Interface mutations in a nanobody designed against a conserved protein of the DIM6/NTAB family

Target sequence: MNKKKLNYTDCADVVTKSLRRGAFLTTKNGDKVNSMVIGWGHIGRVWELPVFIAYVRDSRYTREMLDANPEFTVNVPVNGYERNAFAICGARSGRDMDKIEAAGLTLVEPEVVSVPGIKEYPLTLECRVLYREEQDASRLPESIRSKFYSVENDDHIAYYGEIVAAYMIED

Starting nanobody sequence: QVQLVESGGGLVQAGGSLRLSCAASGIDFIFYTMAWYRQDPGKQRALVARITDDGRIKYDDSVKGRFTISRDNAKNTVHLQMNSLKPEDTAVYYCNARDIITEAFYWGQGTQVTVSS

Predicted starting complex, target first:
Amino acid sequence: MNKKKLNYTDCADVVTKSLRRGAFLTTKNGDKVNSMVIGWGHIGRVWELPVFIAYVRDSRYTREMLDANPEFTVNVPVNGYERNAFAICGARSGRDMDKIEAAGLTLVEPEVVSVPGIKEYPLTLECRVLYREEQDASRLPESIRSKFYSVENDDHIAYYGEIVAAYMIED
Amino acid sequence: QVQLVESGGGLVQAGGSLRLSCAASGIDFIFYTMAWYRQDPGKQRALVARITDDGRIKYDDSVKGRFTISRDNAKNTVHLQMNSLKPEDTAVYYCNARDIITEAFYWGQGTQVTVSS
């Protein structure tokens, strides 16, 4: 299995466009690996570092995993996507099941962080969390708040991840 | 546009049954977790039951054993079978859809259920 190195500026357009369909956000704590689908994110530069910002609701299993091990990978569906894998990883909790096995995903050893990537979605960002901040949904315009925060207190946490490796998995 | 249309509400005697239906349009149904919420006057909406695309279900404790949620992915419908109804089940019932990718919530306009003693 071969990995073609990328600069984050080489893939920022593809990453941003692909978020409309979703990407995989993977976390690891001990021997447990979990992936979720994300439709939100930012890729760019802050603090003179390449950064991907992931948004995770407070209630998600991923939030607990990131608080315990502040590293993640992002895998982008540049070769298309499999609908059932996206439904499984987006709708179901890793607290209750092994989503990697259920979705038929193949884990790939990382280059820098501790969190594996996903072979089937080969554009890979390995990230180390630099900073996290809690979103305050009460500060949002009503049209946004009513659409995304209309049930219970379940705001997002923004995780600022330094992109420590970026590559395309080739095979 | 996403549209959710509830039906099946009404007046029923305590101990009776009702079946609520929700027809969804404008969505790819397997990317949505579906739910029923209910709202008493002056209170917040409360979860009644939730069902994932593959049929995993959560019920509020107050309705376990009496209510059954189901979904038909081919017809884009979700149902709530309500048995052994009690006066405290009186509420407006709302169909809810959560987009698992964008995380947006969508709501129907609600259907009134009234349980008389």

The site combines a helical patch and adjoining loop (target Arg83 to Arg92), exposed backbone at target Gly39, neighbouring target Trp40, basic target Arg57 and Arg60, and a surface around target Lys147, Phe148 and Val151. The nanobody's CDR1 and CDR2 loops meet the helical patch, while CDR3 reaches across the site. Numbering is sequential along each chain, and residues not marked as the target's belong to the nanobody. All structures and binding changes are computed, and none has been checked by experiment.

Here is what p.Phe31Met + p.Ala104Asp + p.Phe105Tyr does to the starting design: it greatly lowers predicted affinity. No reliable complex emerges. Ala104 originally rests against target Lys147 and Phe148, where burying a carboxylate could be costly, but the mutations cannot be judged separately.

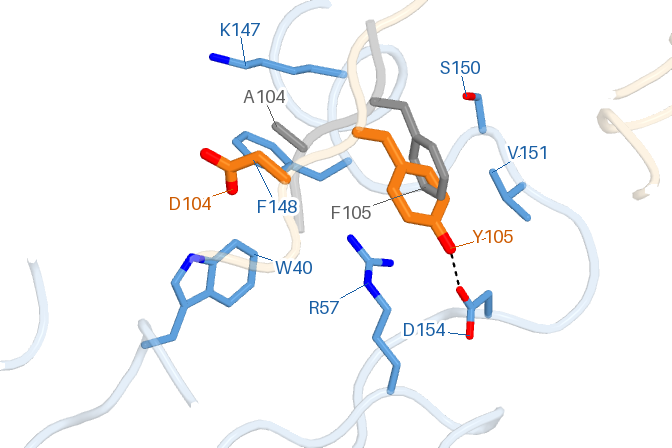
Mutations p.Phe105Tyr and p.Ala104Asp near target Lys147, Phe148 and Val151, with old side chains gray, new ones orange and target residues blue. Throughout, dashed lines are the polar contacts of just the one model drawn; the description keeps to bonds found in a majority of the models.

Predicted affinity class for p.Ile100Asn + p.Phe105Gln: compromised. Asn100 keeps target Ala91 but loses target Ala87 and Gly90. Gln105 retains the backbone hydrogen bond to target Lys147 but leaves target Phe148 and Val151, and other CDR3 backbone bonds disappear. Polar amides probably cover these nonpolar surfaces poorly.

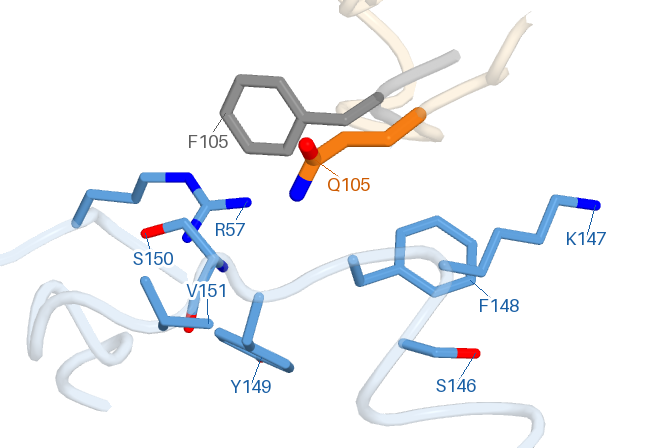
Mutation p.Phe105Gln beside target Lys147, Phe148 and Val151.

Variant p.Thr102Trp + p.Ala104Trp versus the best design so far, still the starting one: much weaker predicted binding. The nanobody cannot be placed with certainty. Thr102 normally hydrogen-bonds to target Trp40 through the backbone, and such a closely held loop may lack room for indole rings.

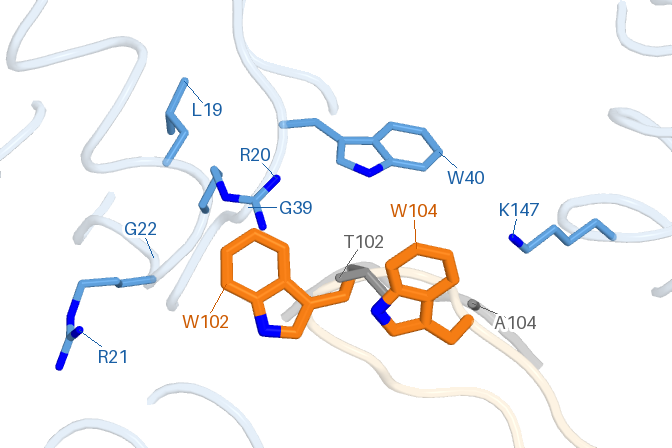
Mutations p.Thr102Trp and p.Ala104Trp with target Gly39, Trp40 and Lys147.

The expected effect of p.Phe31Leu + p.Thr102Ser on affinity is beneficial. Leu31 keeps target Ala87 while giving up target Arg83 and Phe86, and Ser102 preserves the bond to target Trp40. Smaller side chains may fit more easily, although the contacts do not explain the gain. Both mutations are carried forward.

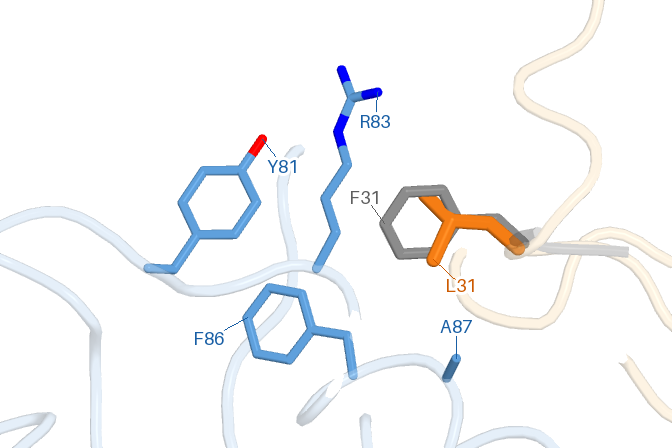
Mutation p.Phe31Leu beside target Arg83, Phe86 and Ala87.

With p.Asp54Tyr + p.Glu103Ile, modelled binding weakens sharply. Tyr54 trades a salt bridge with target Arg92 for contact with target Ile88. Ile103 touches target Trp40 and Phe148 but forfeits glutamate's salt bridge to target Arg57 and hydrogen bond to target His156. The added packing apparently cannot replace these polar interactions.

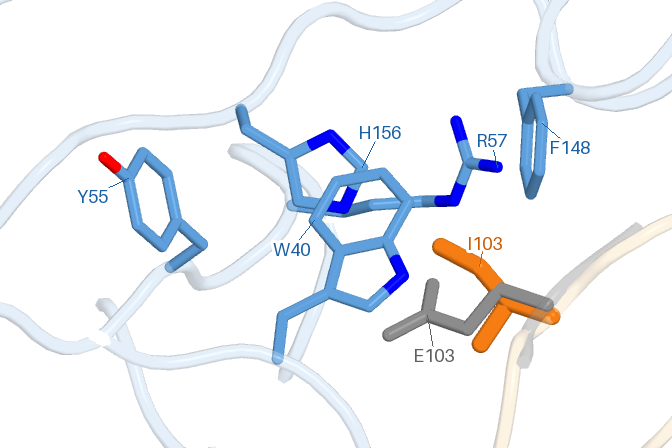
Mutation p.Glu103Ile among target Trp40, Arg57, Phe148 and His156.

Here is what p.Ile101Val + p.Phe105Tyr does: it leaves predicted affinity about unchanged. Val101 loses target Arg21 but keeps the backbone bond to target Gly39, and Tyr105 reproduces phenylalanine's contacts. These conservative mutations appear tolerated but are not adopted.

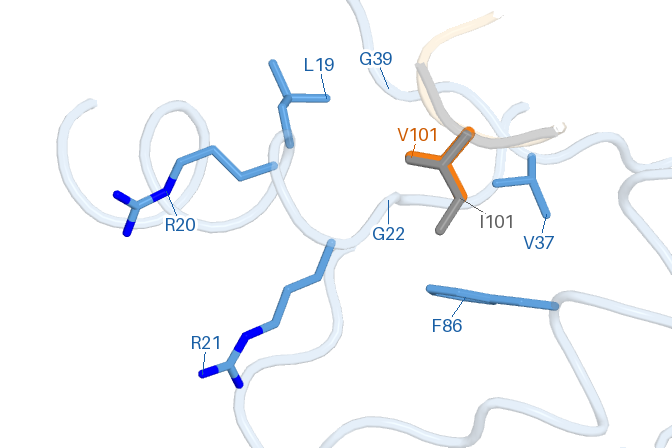
Mutation p.Ile101Val near target Arg21 and Gly39.

Predicted affinity class for p.Arg56Gly + p.Ala104Leu: severely compromised. Gly56 removes a like charge near target Arg92, but also the packing against it. Leu104 still meets target Lys147 and Phe148, yet Ile100 loses target Ala87 and Ala91, and Phe105 loses target Val151. The larger leucine may displace CDR3.

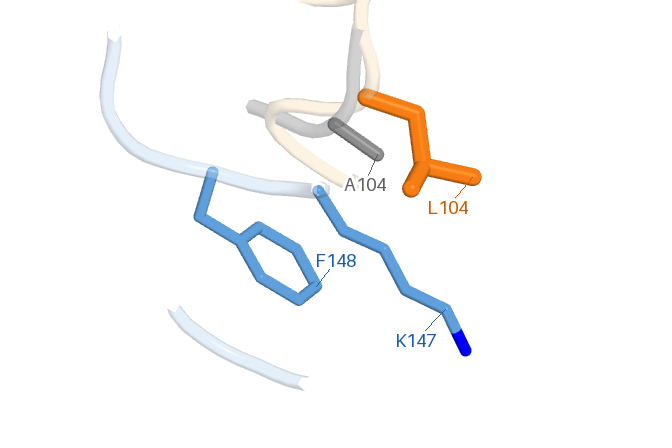
Mutation p.Ala104Leu against target Lys147 and Phe148.

Variant p.Ile101Trp + p.Phe105Tyr versus the best design so far: far weaker computed binding. No dependable binding mode is found. Since Tyr105 is tolerated alongside Val101, tryptophan is the likely cause, perhaps too bulky to let the backbone pair with target Gly39.

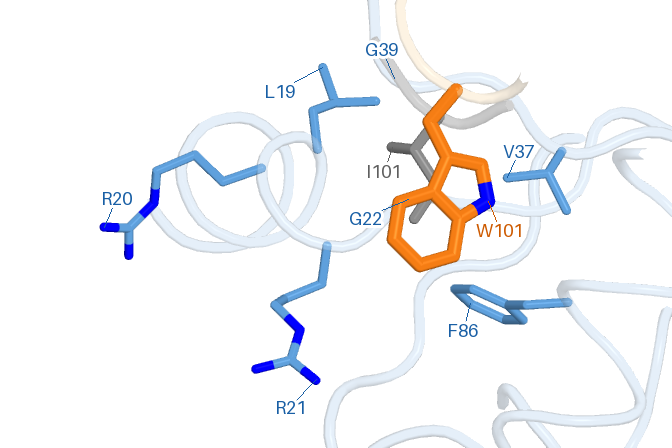
Mutation p.Ile101Trp near target Arg21, Val37 and Gly39.

The expected effect of p.Asp28Glu + p.Ile30Arg + p.Ala104Asn on affinity is strongly detrimental. The complex becomes uncertain. Beforehand, Asp28 pairs with target Arg83 and Ile30 lies against it. Arg30 could repel that arginine, and Asn104 could crowd target Phe148.

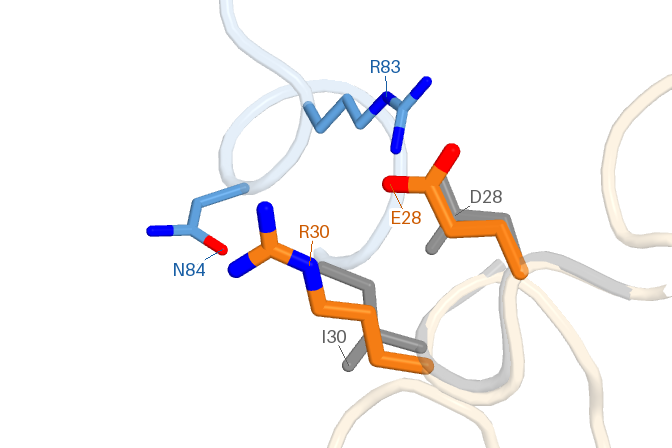
Mutations p.Ile30Arg and p.Asp28Glu, overlaid on the earlier design's pose, beside target Arg83 and Asn84.

With p.Ile101Leu + p.Glu103Asp, predicted binding weakens. Leu101 adds contact with target Phe86. Asp103 keeps its bonds to target Arg57 and His156 but no longer packs against the histidine. Its shorter reach may matter, though the contacts offer no clear explanation.

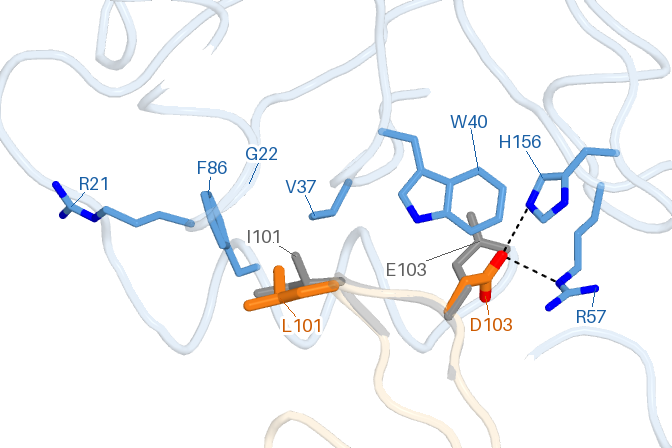
Mutations p.Ile101Leu and p.Glu103Asp with target Arg21, Arg57, Phe86 and His156.

Here is what p.Thr52Ile + p.Phe105His does: it raises predicted affinity. Where threonine only grazes target Ala91, Ile52 covers target Ala91 and Arg92. His105 leaves target Phe148, keeps target Val151 and hydrogen-bonds to target Glu152. Salt bridges also form from Arg98 to target Glu152 and from Glu103 to target Arg60. Either mutation could contribute, and both are retained.

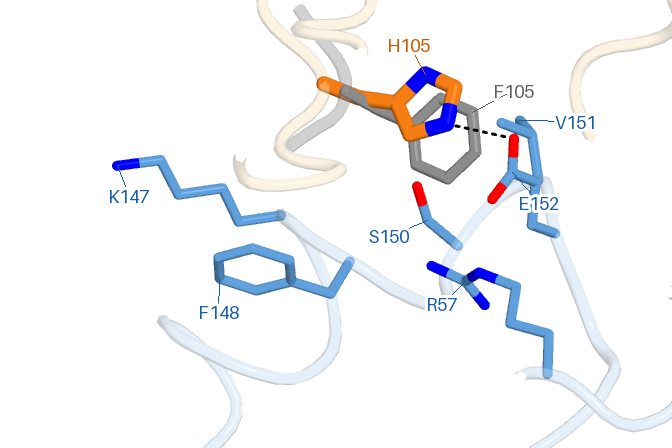
Mutation p.Phe105His beside target Phe148, Val151 and Glu152.

Computed affinity class for p.Asp54Thr + p.Ile101Thr + p.Tyr106Asp: compromised. Thr54 gives up the salt bridge to target Arg92, and Thr101 loses target Arg21. Asp106 exchanges packing against target Lys147 for a salt bridge, which seemingly does not compensate.

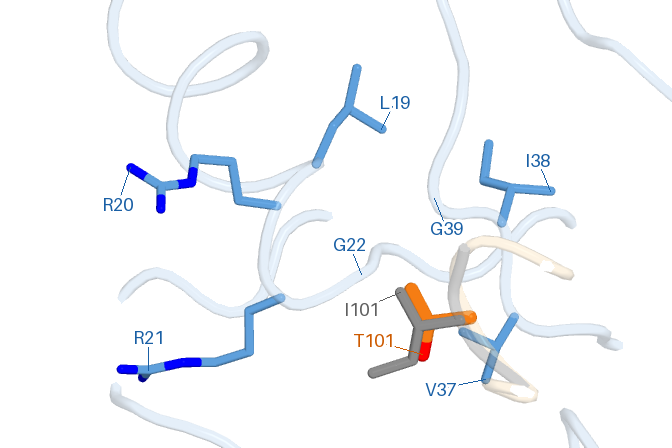
Mutation p.Ile101Thr near target Arg21, Val37 and Gly39.

Variant p.Arg56Asp + p.Glu103Tyr versus the best design so far: much weaker modelled binding. Asp56 pairs with target Arg92, but Asp54 loses that same partner. Tyr103 bonds to the backbone of target Val37 while abandoning target Arg57, Arg60 and His156, again suggesting that this basic patch needs an acid.

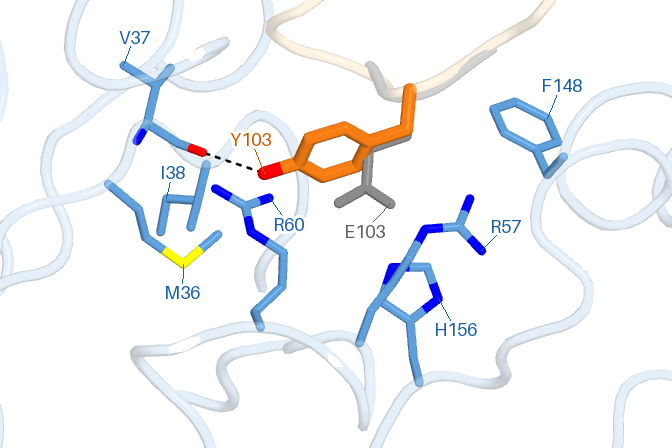
Mutation p.Glu103Tyr among target Val37, Arg57, Arg60 and His156.

The expected effect of p.Ser102Thr + p.Glu103Asp on affinity is detrimental. Thr102 keeps the bond to target Trp40. Asp103 still pairs with target Arg57 and Arg60 but loses target His156, and Arg98 no longer bridges to target Glu152. Charge alone may be insufficient at 103, although the restored threonine could also contribute.

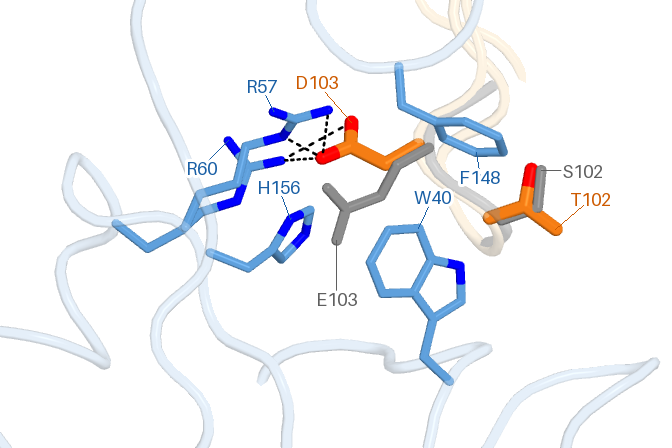
Mutations p.Glu103Asp and p.Ser102Thr with target Trp40, Arg57, Arg60 and His156.

With p.Ile30Asp + p.Ser102Tyr + p.His105Tyr, predicted binding weakens greatly. No trustworthy arrangement remains to inspect. Ile30's packing against target Arg83 and His105's bond to target Glu152 are both at stake, and a ring at 102 may again crowd the loop near target Trp40.

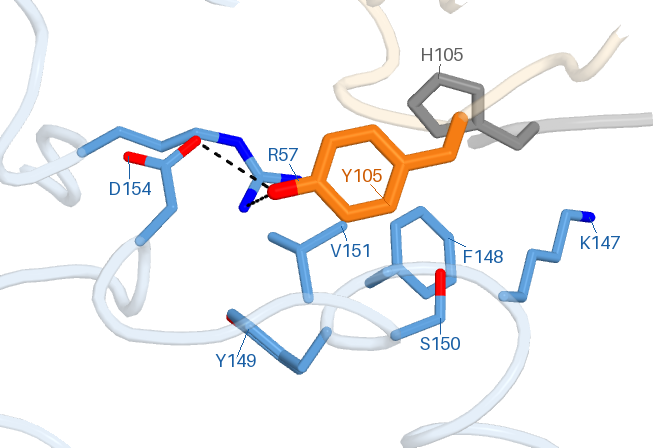
Mutation p.His105Tyr near target Lys147, Phe148 and Val151.

Here is what p.Asp53Pro + p.Ile100Met does: it keeps computed affinity roughly level. Pro53 retains target Ala87 without the salt bridge to target Arg92, suggesting that this bridge is dispensable. Met100 loses target Gly90 but still covers target Ala87 and Ala91. Neither mutation is kept.

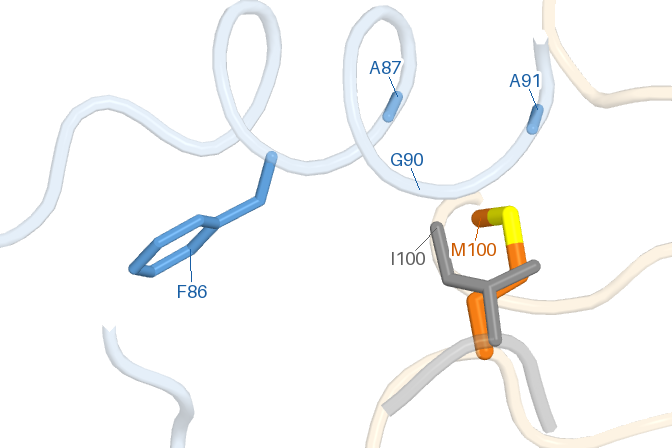
Mutation p.Ile100Met beside target Ala87, Gly90 and Ala91.

Predicted affinity class for p.Thr33Ile + p.Asp53Tyr + p.Ile57Ala: improved. Ile33 turns a marginal contact with target Ala91 into packing. Tyr53 gives up a salt bridge but spreads over target Ala87, Ile88, Ala91 and Arg92. Position 57 makes no persistent contact before or after. Fuller coverage of the helix plausibly explains the gain, and all three mutations are carried forward.

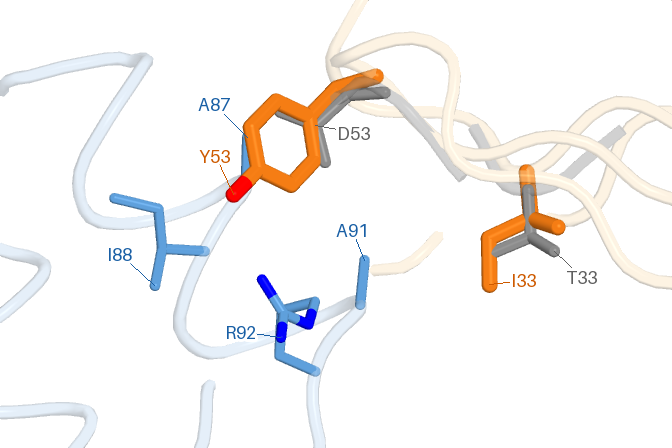
Mutations p.Asp53Tyr and p.Thr33Ile against target Ala87, Ile88, Ala91 and Arg92.

Variant p.Ile30Gly + p.Leu31Phe + p.Ala104Pro versus the best design so far: far weaker predicted binding. Gly30 scarcely reaches target Arg83, and Phe31 gains that residue while losing target Ala87. Pro104 keeps alanine's partners but may strain the loop. Tyr53 and Ile100 also lose some helix contact.

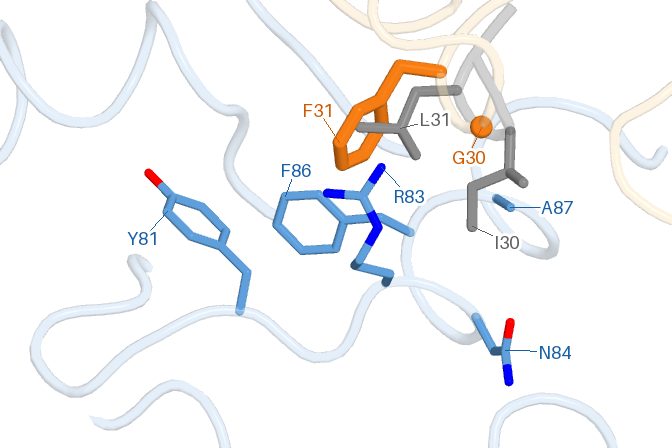
Mutations p.Leu31Phe and p.Ile30Gly near target Arg83, Phe86 and Ala87.

The best design overall carries p.Phe31Leu + p.Thr33Ile + p.Thr52Ile + p.Asp53Tyr + p.Ile57Ala + p.Thr102Ser + p.Phe105His. It is predicted to bind far better than the starting design, with a confidently modelled interface.

Final nanobody sequence: QVQLVESGGGLVQAGGSLRLSCAASGIDFILYIMAWYRQDPGKQRALVARIIYDGRAKYDDSVKGRFTISRDNAKNTVHLQMNSLKPEDTAVYYCNARDIISEAHYWGQGTQVTVSS

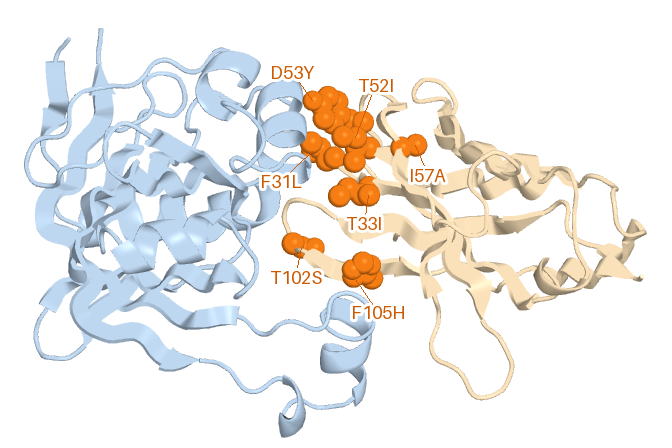
The whole final complex, with the target pale blue, the nanobody pale orange and side chains that differ from the start as orange spheres.

The predictions favor nonpolar coverage of the helix around target Ala87 and Ala91, supplied by Leu31, Ile33, Ile52, Tyr53 and Ile100, with Asp28 and Ile30 meeting target Arg83. In CDR3 they favor a branched aliphatic residue at 101, small residues at 102 and 104, and glutamate at 103 to reach target Arg57 and His156. Position 105 suits a ring against target Val151, with histidine also bonding to target Glu152. Because the mutations come in groups, these preferences are inferences. The predictions argue against bulky rings at 101 or 102, anything larger than alanine at 104, polar amides at 100 and 105, removing the hydrophobic side chain at 30, and shortening or neutralizing Glu103.